A binder for this site on a VOC family protein from Acinetobacter has to cover a chemically mixed surface. Nonpolar side chains lie among acidic and basic ones, spread over a helix, a short strand and loops, and burying the former risks stranding the latter without water or a partner. The structures and binding effects described here are all computed, and none has been measured.

The target sequence is: MRTRPRYFIYKGNLADMSNCFHLAYNVRDLNQCRDFYTKVLGCIEGRSTKTWIDLNFFGHQLSLHLGEPFSVSNTGLVDKYKVPMPHLGLILPMKEWEKLAQNLVAHHIQFIIPPSIRFKGKPGEQAIMFFSDPSGNPIEIKGFSNMTSIFAK

The starting design, a 66-residue minibinder, is: SDLFKSDEAAREFLKKIEEIGEDSKNLEQAIGILKYFIDYFKDRGRDDLAKEYEELLKKLEEKLKQ

This is the structural model for those sequences.
């Protein structure tokens, strides 16, 4: 007799099992950014020292190092907005994006692009928001109701 | 969706947006946030909550003209 066990072995998308993105950048105040990424963004703290911390950033590894942040310039275009380049981007399912947007607003986060919808009513419909961490590192979060639309033409 | 667990939670959130708009530097950002959530409530059949958010939007838009 084979039962469906209480533990189900996931054999789906490789992102759960093998590949994740890694990014590292500097922050001016490690404790301030630790609090931002864990308490506001909901990241999980991993290993750390006095000068760096590893974070589980929505299933990807983000490493923050104490130091001078990289230079940005406002040369990107998102609709009518000029946005900082380079920036970290994350794509979430819409429900998770909405929860994060609510929490960022509740924390009085200063947005570069406040919560908004692009391509409403079209296959590429997406939510966006753009902000910086406390050290000025720029972050764009997108939300999709249908994740297969990420690469839609 | 269950973004707001109650109407009181939605009204508490509106108060947070109002606090953002108290600083004139943040007035345009607060207006943008309101526009998003007005559409959010309308899309979910909550025209009553959308109207409360629209009332603040009108106040902040008038403040922006000053």

Each mutant is made from the incumbent, the best design so far, and compared with it. Changes are always in the binder, and residues numbered above 66 belong to the target.

## Mutant 1: S1T and F13H

Ser1 has no steady target contact, while Phe13, in the binder's first helix, rests on Gln102 and Val105. What do S1T and F13H do together?

Predicted binding is about the same, so the starting design remains the incumbent. His13 keeps both contacts and hydrogen bonds to the backbone of Gln102, while Thr1 stays free. A smaller, more polar ring appears to be tolerated here.

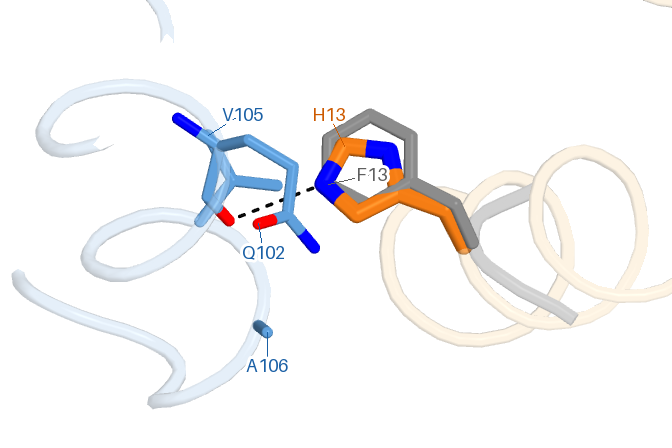
F13H beside the target's Gln102, Val105 and Ala106, with the old side chain gray, the new one orange and target residues blue. Here and below, any dashes link polar atoms that lie close in one sampled model; a bond that most other predictions lack is treated as absent in the text.

## Mutant 2: S1P and I17V

Ile17, also in the first helix, only grazes Val105. How does the design respond to I17V combined with S1P at the free terminus?

Computed binding goes down. Val17 still grazes Val105 and Pro1 finds no steady partner, so the contacts do not explain the loss.

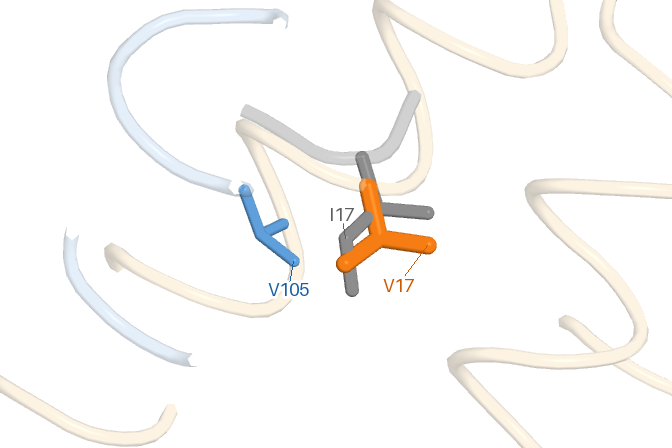
I17V with the target's Val105.

## Mutant 3: L3R and I20Y

Leu3, in the binder's opening loop, lies against Glu98, Lys99 and Gln102, with a backbone hydrogen bond to the last. Ile20, in the first helix, touches His108. What follows from L3R and I20Y?

The pair is predicted to weaken binding. Arg3 forms a salt bridge with Glu98 but gives up Lys99 and Gln102, and the binder's Arg44 loses its own bridge to Glu98. Tyr20 reaches Val105, His108, Ile109 and Phe111 and hydrogen bonds to the Ile109 backbone, while Ile33 gains Pro115. The new salt bridge may merely replace an existing one, and the bulkier ring may carry a cost too.

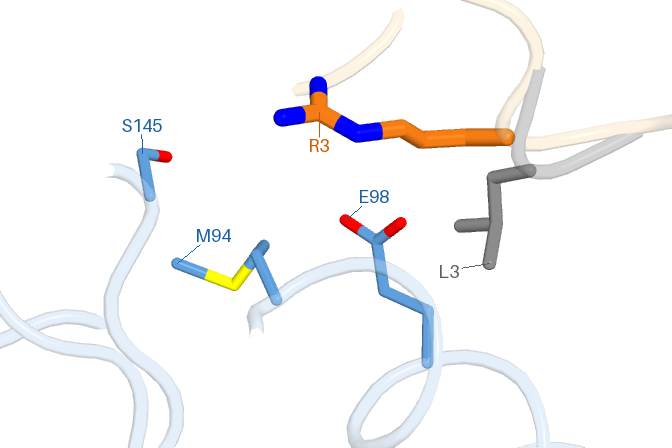
L3R with the target's Met94, Glu98 and Ser145.

## Mutant 4: L3Y and E19L

L3Y puts a ring where leucine meets Glu98, Lys99 and Gln102, and E19L removes a first-helix acid that brushes His108. How does this pair fare?

Predicted binding is much weaker, and the binder has no reliable placement on the target. Tyrosine might fit the leucine's space poorly, but neither change can be singled out.

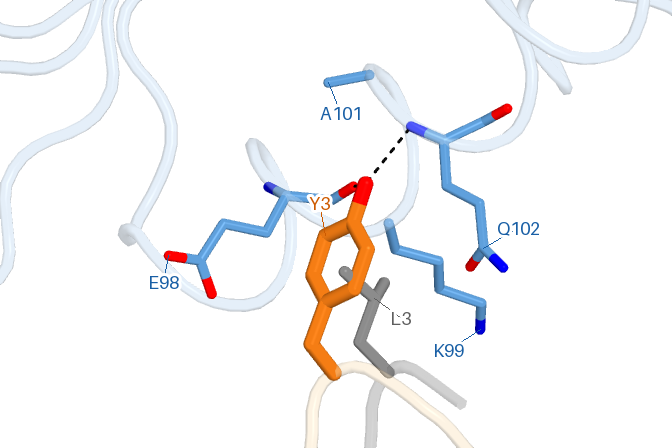
L3Y with the target's Glu98, Lys99, Ala101 and Gln102.

## Mutant 5: E19Y and Y40D

Glu19 is at the edge of His108, and Tyr40, in the binder's second helix, leans on Glu98. What happens when E19Y adds a ring and Y40D removes one?

This combination is predicted to impair binding. Tyr19 settles against His108 and the binder's Phe37 gains Gln102, but Leu3 loses Lys99. Asp40 places a negative charge near Glu98, and that repulsion plausibly outweighs the added packing.

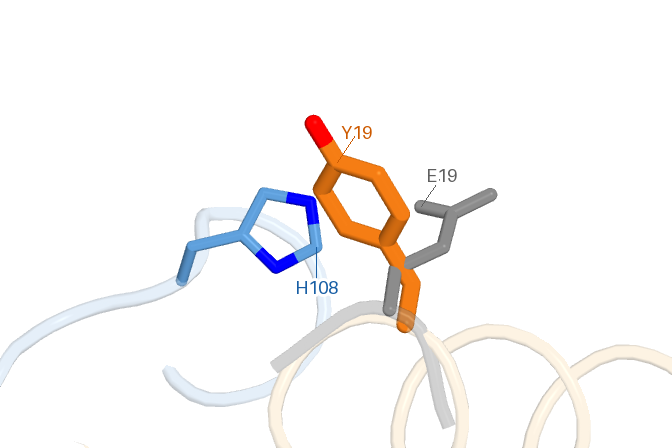
E19Y with the target's His108.

## Mutant 6: F4N and Y36N

Phe4, in the opening loop, touches Gln102. Tyr36, in the second helix, sits against Trp97, Pro115, Ser116 and Ile117. What is the effect of F4N and Y36N?

Computed binding falls sharply, and no dependable bound arrangement emerges. Tyr36 covers a largely nonpolar patch that a short, polar asparagine is unlikely to fill, though the loss of Phe4 may contribute.

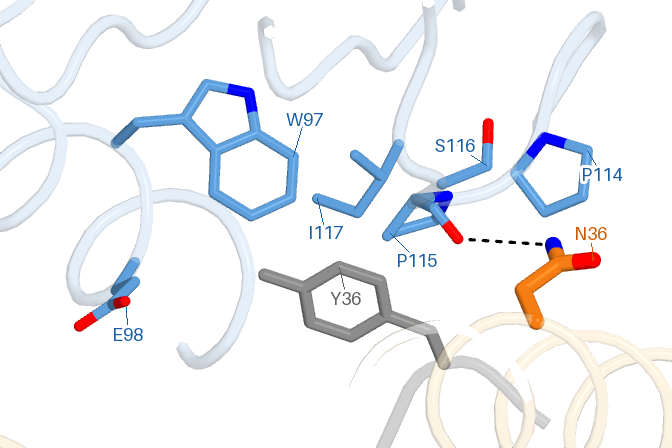
Y36N with the target's Trp97, Glu98, Pro115 and Ile117.

## Mutant 7: Y36E and D39G

Y36E offers an acid to the patch around Trp97, while D39G removes a second-helix side chain that just reaches Lys120. Which way does the prediction move?

Predicted binding is far weaker, and the binder docks differently. Glu36 touches Ser116 and Ile117, hydrogen bonds to the Ile117 backbone and pairs with Lys120, but leaves Trp97 and Pro115. Those polar gains probably cannot replace the ring's packing. Gly39, which has no steady contact, may also loosen the helix.

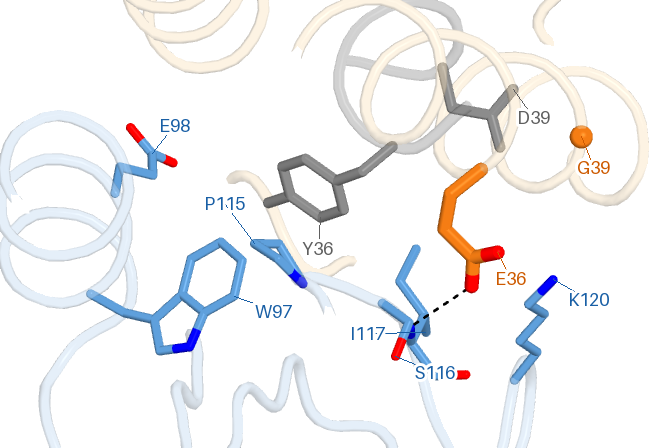
Y36E and D39G with the target's Trp97, Pro115, Ser116, Ile117 and Lys120.

## Mutant 8: K16L and E19R

In the first helix, Lys16 skims Ala106 and His108, and Glu19 skims His108. What comes of K16L with E19R?

Computed binding drops. Leu16 lies against Val105 and Ala106, but Arg19 has no steady partner and Ile20 loses His108. The binder's hold on that histidine may be worth more than the new nonpolar contact.

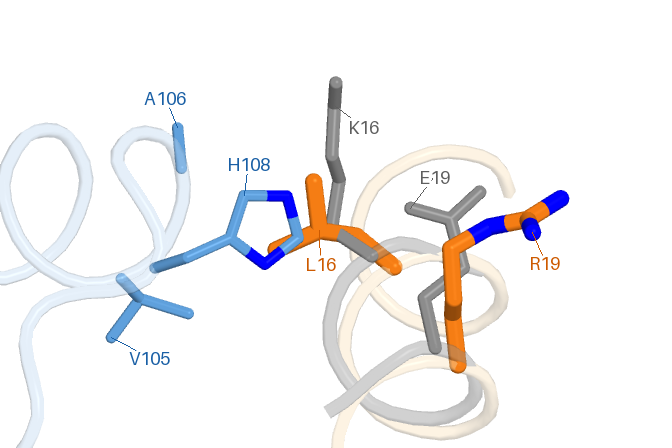
K16L and E19R with the target's Val105, Ala106 and His108.

## Mutant 9: I20W

Ile20 rests on His108, in a target loop. What does I20W do on its own?

It is predicted to weaken binding greatly. Trp20 spreads across Val105, His108, Ile109 and Phe111, and Ile33 gains Pro115, so lost contacts are not the explanation. Tyr20 reached the same residues in another mutant with weaker predicted binding, which suggests that a large ring here strains the fit.

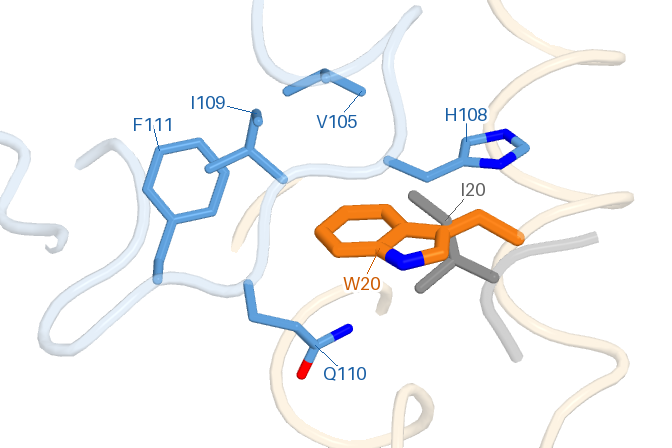
I20W with the target's Val105, His108, Ile109 and Phe111.

## Mutant 10: N26L and Y36M

Asn26, in the second helix, has only a glancing contact with Gln110, while Tyr36 covers the Trp97 patch. How do the nonpolar substitutions N26L and Y36M compare?

Predicted binding is much weaker, with no trustworthy model of the complex. Methionine is hydrophobic but flexible, and may lack the broad, flat face this patch seems to suit. A cost from Leu26 cannot be excluded.

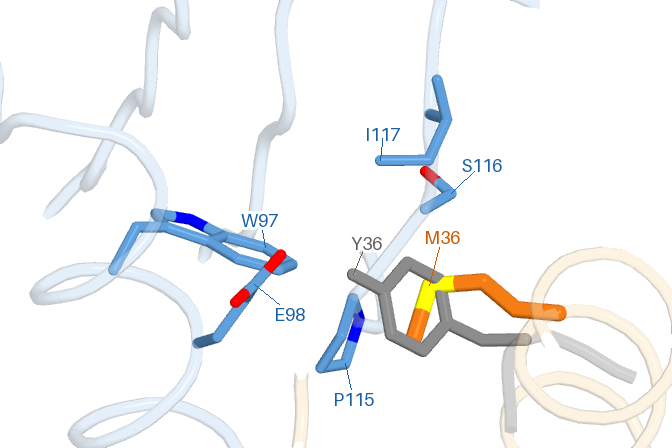
Y36M with the target's Trp97, Pro115, Ser116 and Ile117.

## Mutant 11: D43R

Asp43, in the second helix, forms a salt bridge with Lys120. What happens when D43R reverses its charge?

The change is predicted to strengthen binding, and this mutant becomes the incumbent. Arg43 sits near the like-charged Lys120 but forms a salt bridge with Glu125, a pairing that apparently outweighs the repulsion. The nearest charge is not the only one a long side chain can reach.

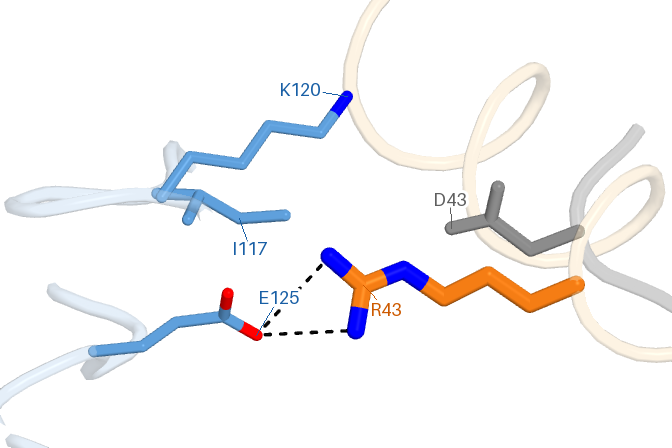
D43R with the target's Ile117, Lys120 and Glu125.

## Mutant 12: Y36R and R43I

In the incumbent, Tyr36 covers its patch and also hydrogen bonds to Glu98, while Arg43 pairs with Glu125 near Lys120. What results from Y36R and R43I?

Computed binding goes down steeply, and the binder's position becomes uncertain. Arginine brings a charge to a largely nonpolar patch, and isoleucine cannot pair with Glu125. Either could account for the loss.

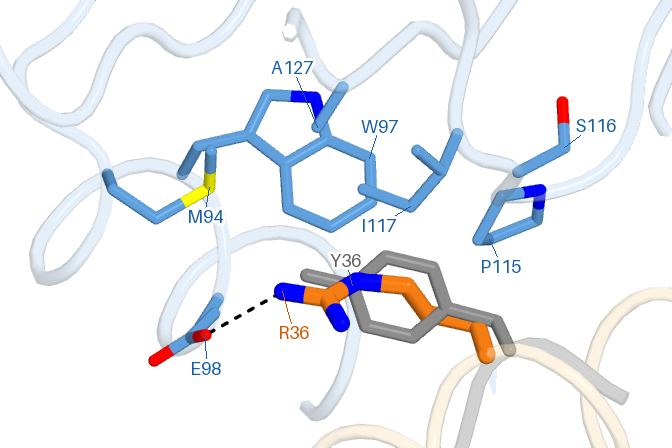
Y36R with the target's Trp97, Glu98, Pro115 and Ile117.

## Mutant 13: F4Y and Y36F

Phe4 now only brushes Gln102, and the Tyr36 hydroxyl bonds to Glu98. What if F4Y adds a hydroxyl while Y36F takes one away?

Predicted binding is stronger, and both changes join the incumbent. Phe36 keeps Trp97, Pro115, Ser116 and Ile117 without the hydrogen bond. Tyr4 has no steady contact, Phe37 gains Gln102, and Leu3 lets go of Glu98 and Lys99. The ring at position 36 seems to matter more than its hydroxyl, although the gain cannot be assigned to either change.

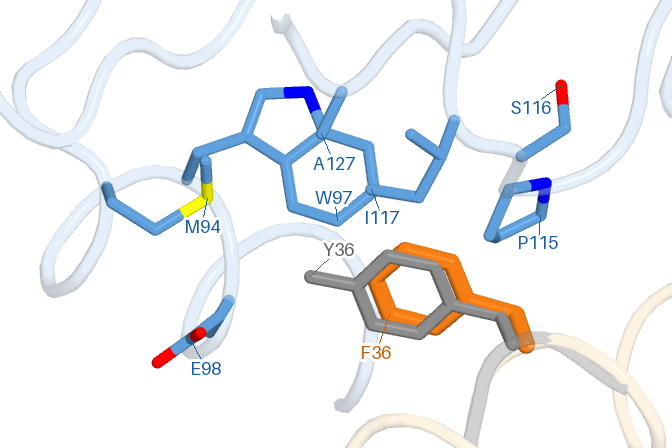
Y36F with the target's Trp97, Glu98, Pro115, Ser116 and Ile117.

## Mutant 14: Q29M and F37Y

In the second helix, Gln29 lies on Gln110 and Phe111 and hydrogen bonds to the Phe111 backbone, while Phe37 touches Gln102. What do Q29M and F37Y bring?

Together they are predicted to improve binding, and both are carried forward. Met29 keeps the packing without the hydrogen bond, and Tyr37 lightly touches Ala101, Gln102 and Val105. A nonpolar side chain may suit the face of Phe111 better than an amide, but Tyr37 could share the credit.

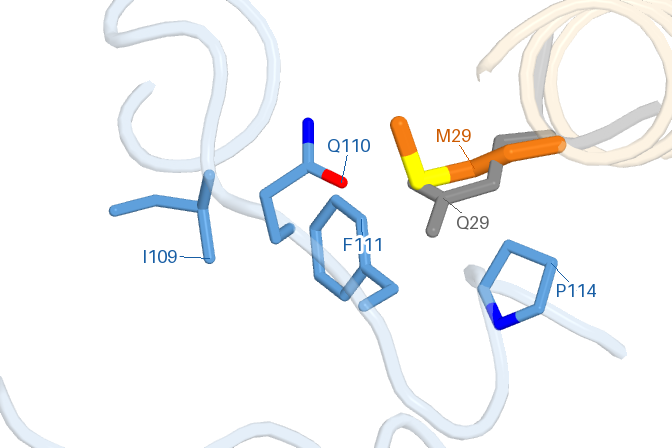
Q29M with the target's Ile109, Gln110, Phe111 and Pro114.

## Mutant 15: I33Y

Ile33, in the second helix, nestles against Val105 and Phe111. How does I33Y affect the interface?

Computed binding goes down. Tyr33 keeps both partners and adds Pro115, but contacts the incumbent has elsewhere disappear: Lys16 leaves Ala106, and the hydrogen bonds from Glu19 to His108 and Asn26 to Gln110 break. The binder's Lys5 also comes near the like-charged Lys95. The larger ring probably nudges the binder out of its close fit.

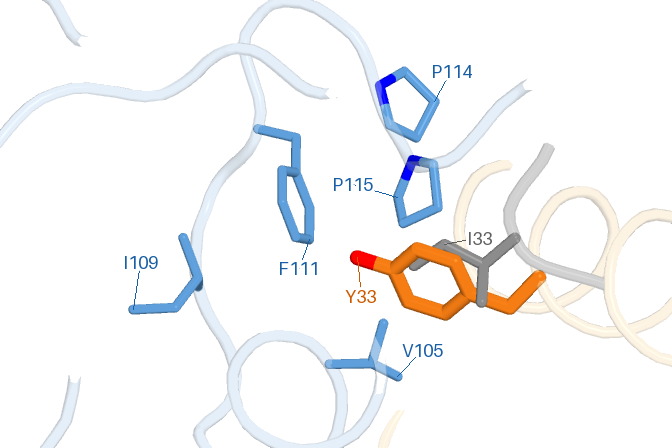
I33Y with the target's Val105, Phe111 and Pro115.

## Mutant 16: F13P and F36L

Phe13 rests on Gln102 and Val105, and Phe36 on the Trp97 patch. What is the result of F13P and F36L?

Predicted binding is far weaker, and the binder adopts a different orientation, with Pro13 on Pro114 and Leu36 on Gln102 and Val105. Proline may distort the first helix, and leucine may be too small to hold the patch.

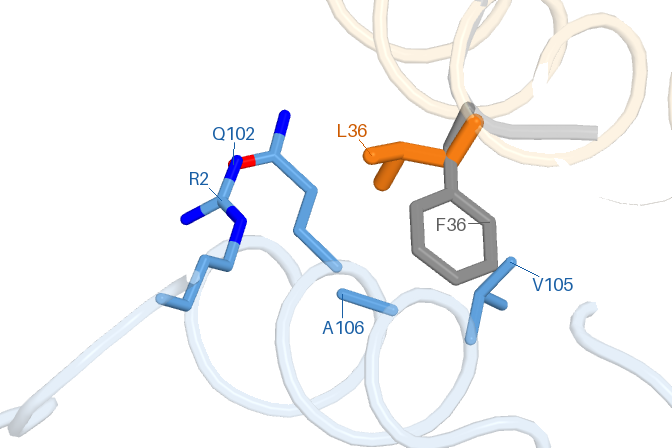
F36L with the target's Arg2, Gln102, Val105 and Ala106.

## The design and its target

The best design is mutant 14, which carries F4Y, Q29M, Y36F, F37Y and D43R. Its predicted binding is far stronger than that of the starting design, and its interface is modelled with confidence.

Its sequence is: SDLYKSDEAAREFLKKIEEIGEDSKNLEMAIGILKFYIDYFKRRGRDDLAKEYEELLKKLEEKLKQ

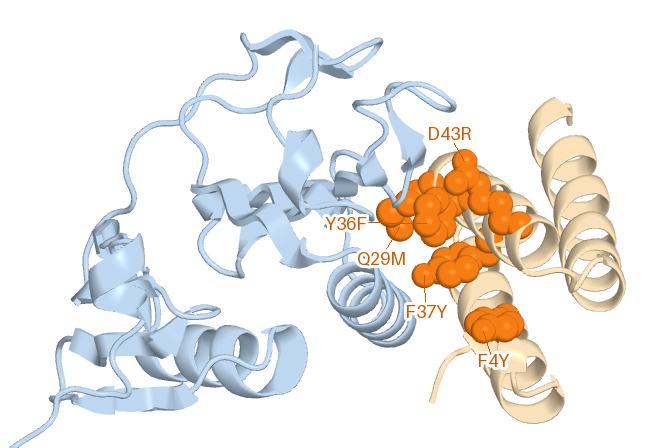
The final complex, with the target pale blue, the binder pale orange and side chains that differ from the start as orange spheres.

The predictions favor an interface built on the binder's second helix, with an aromatic ring at position 36 against Trp97, Pro115, Ser116 and Ile117. Every nonaromatic replacement there accompanies a large predicted loss, though always alongside a second change. Nearby, they favor methionine at 29 on Phe111, introduced together with Tyr37, and compact isoleucines at 33, against Val105 and Phe111, and at 20, against His108. Position 13 accepts phenylalanine or histidine on Gln102 and Val105.

Around this core, the favored design matches polar partners: Arg43 with Glu125, Arg44 with Glu98, Asp39 with Lys120, Glu19 with His108 and Asn26 with Gln110. Leu3 rests on Gln102 and Tyr40 on Glu98. The predictions argue against large rings at 20 or 33, even when they add contacts, and, less directly, against an acid beside Glu98, arginine or tyrosine at 3, and proline or glycine within the helices.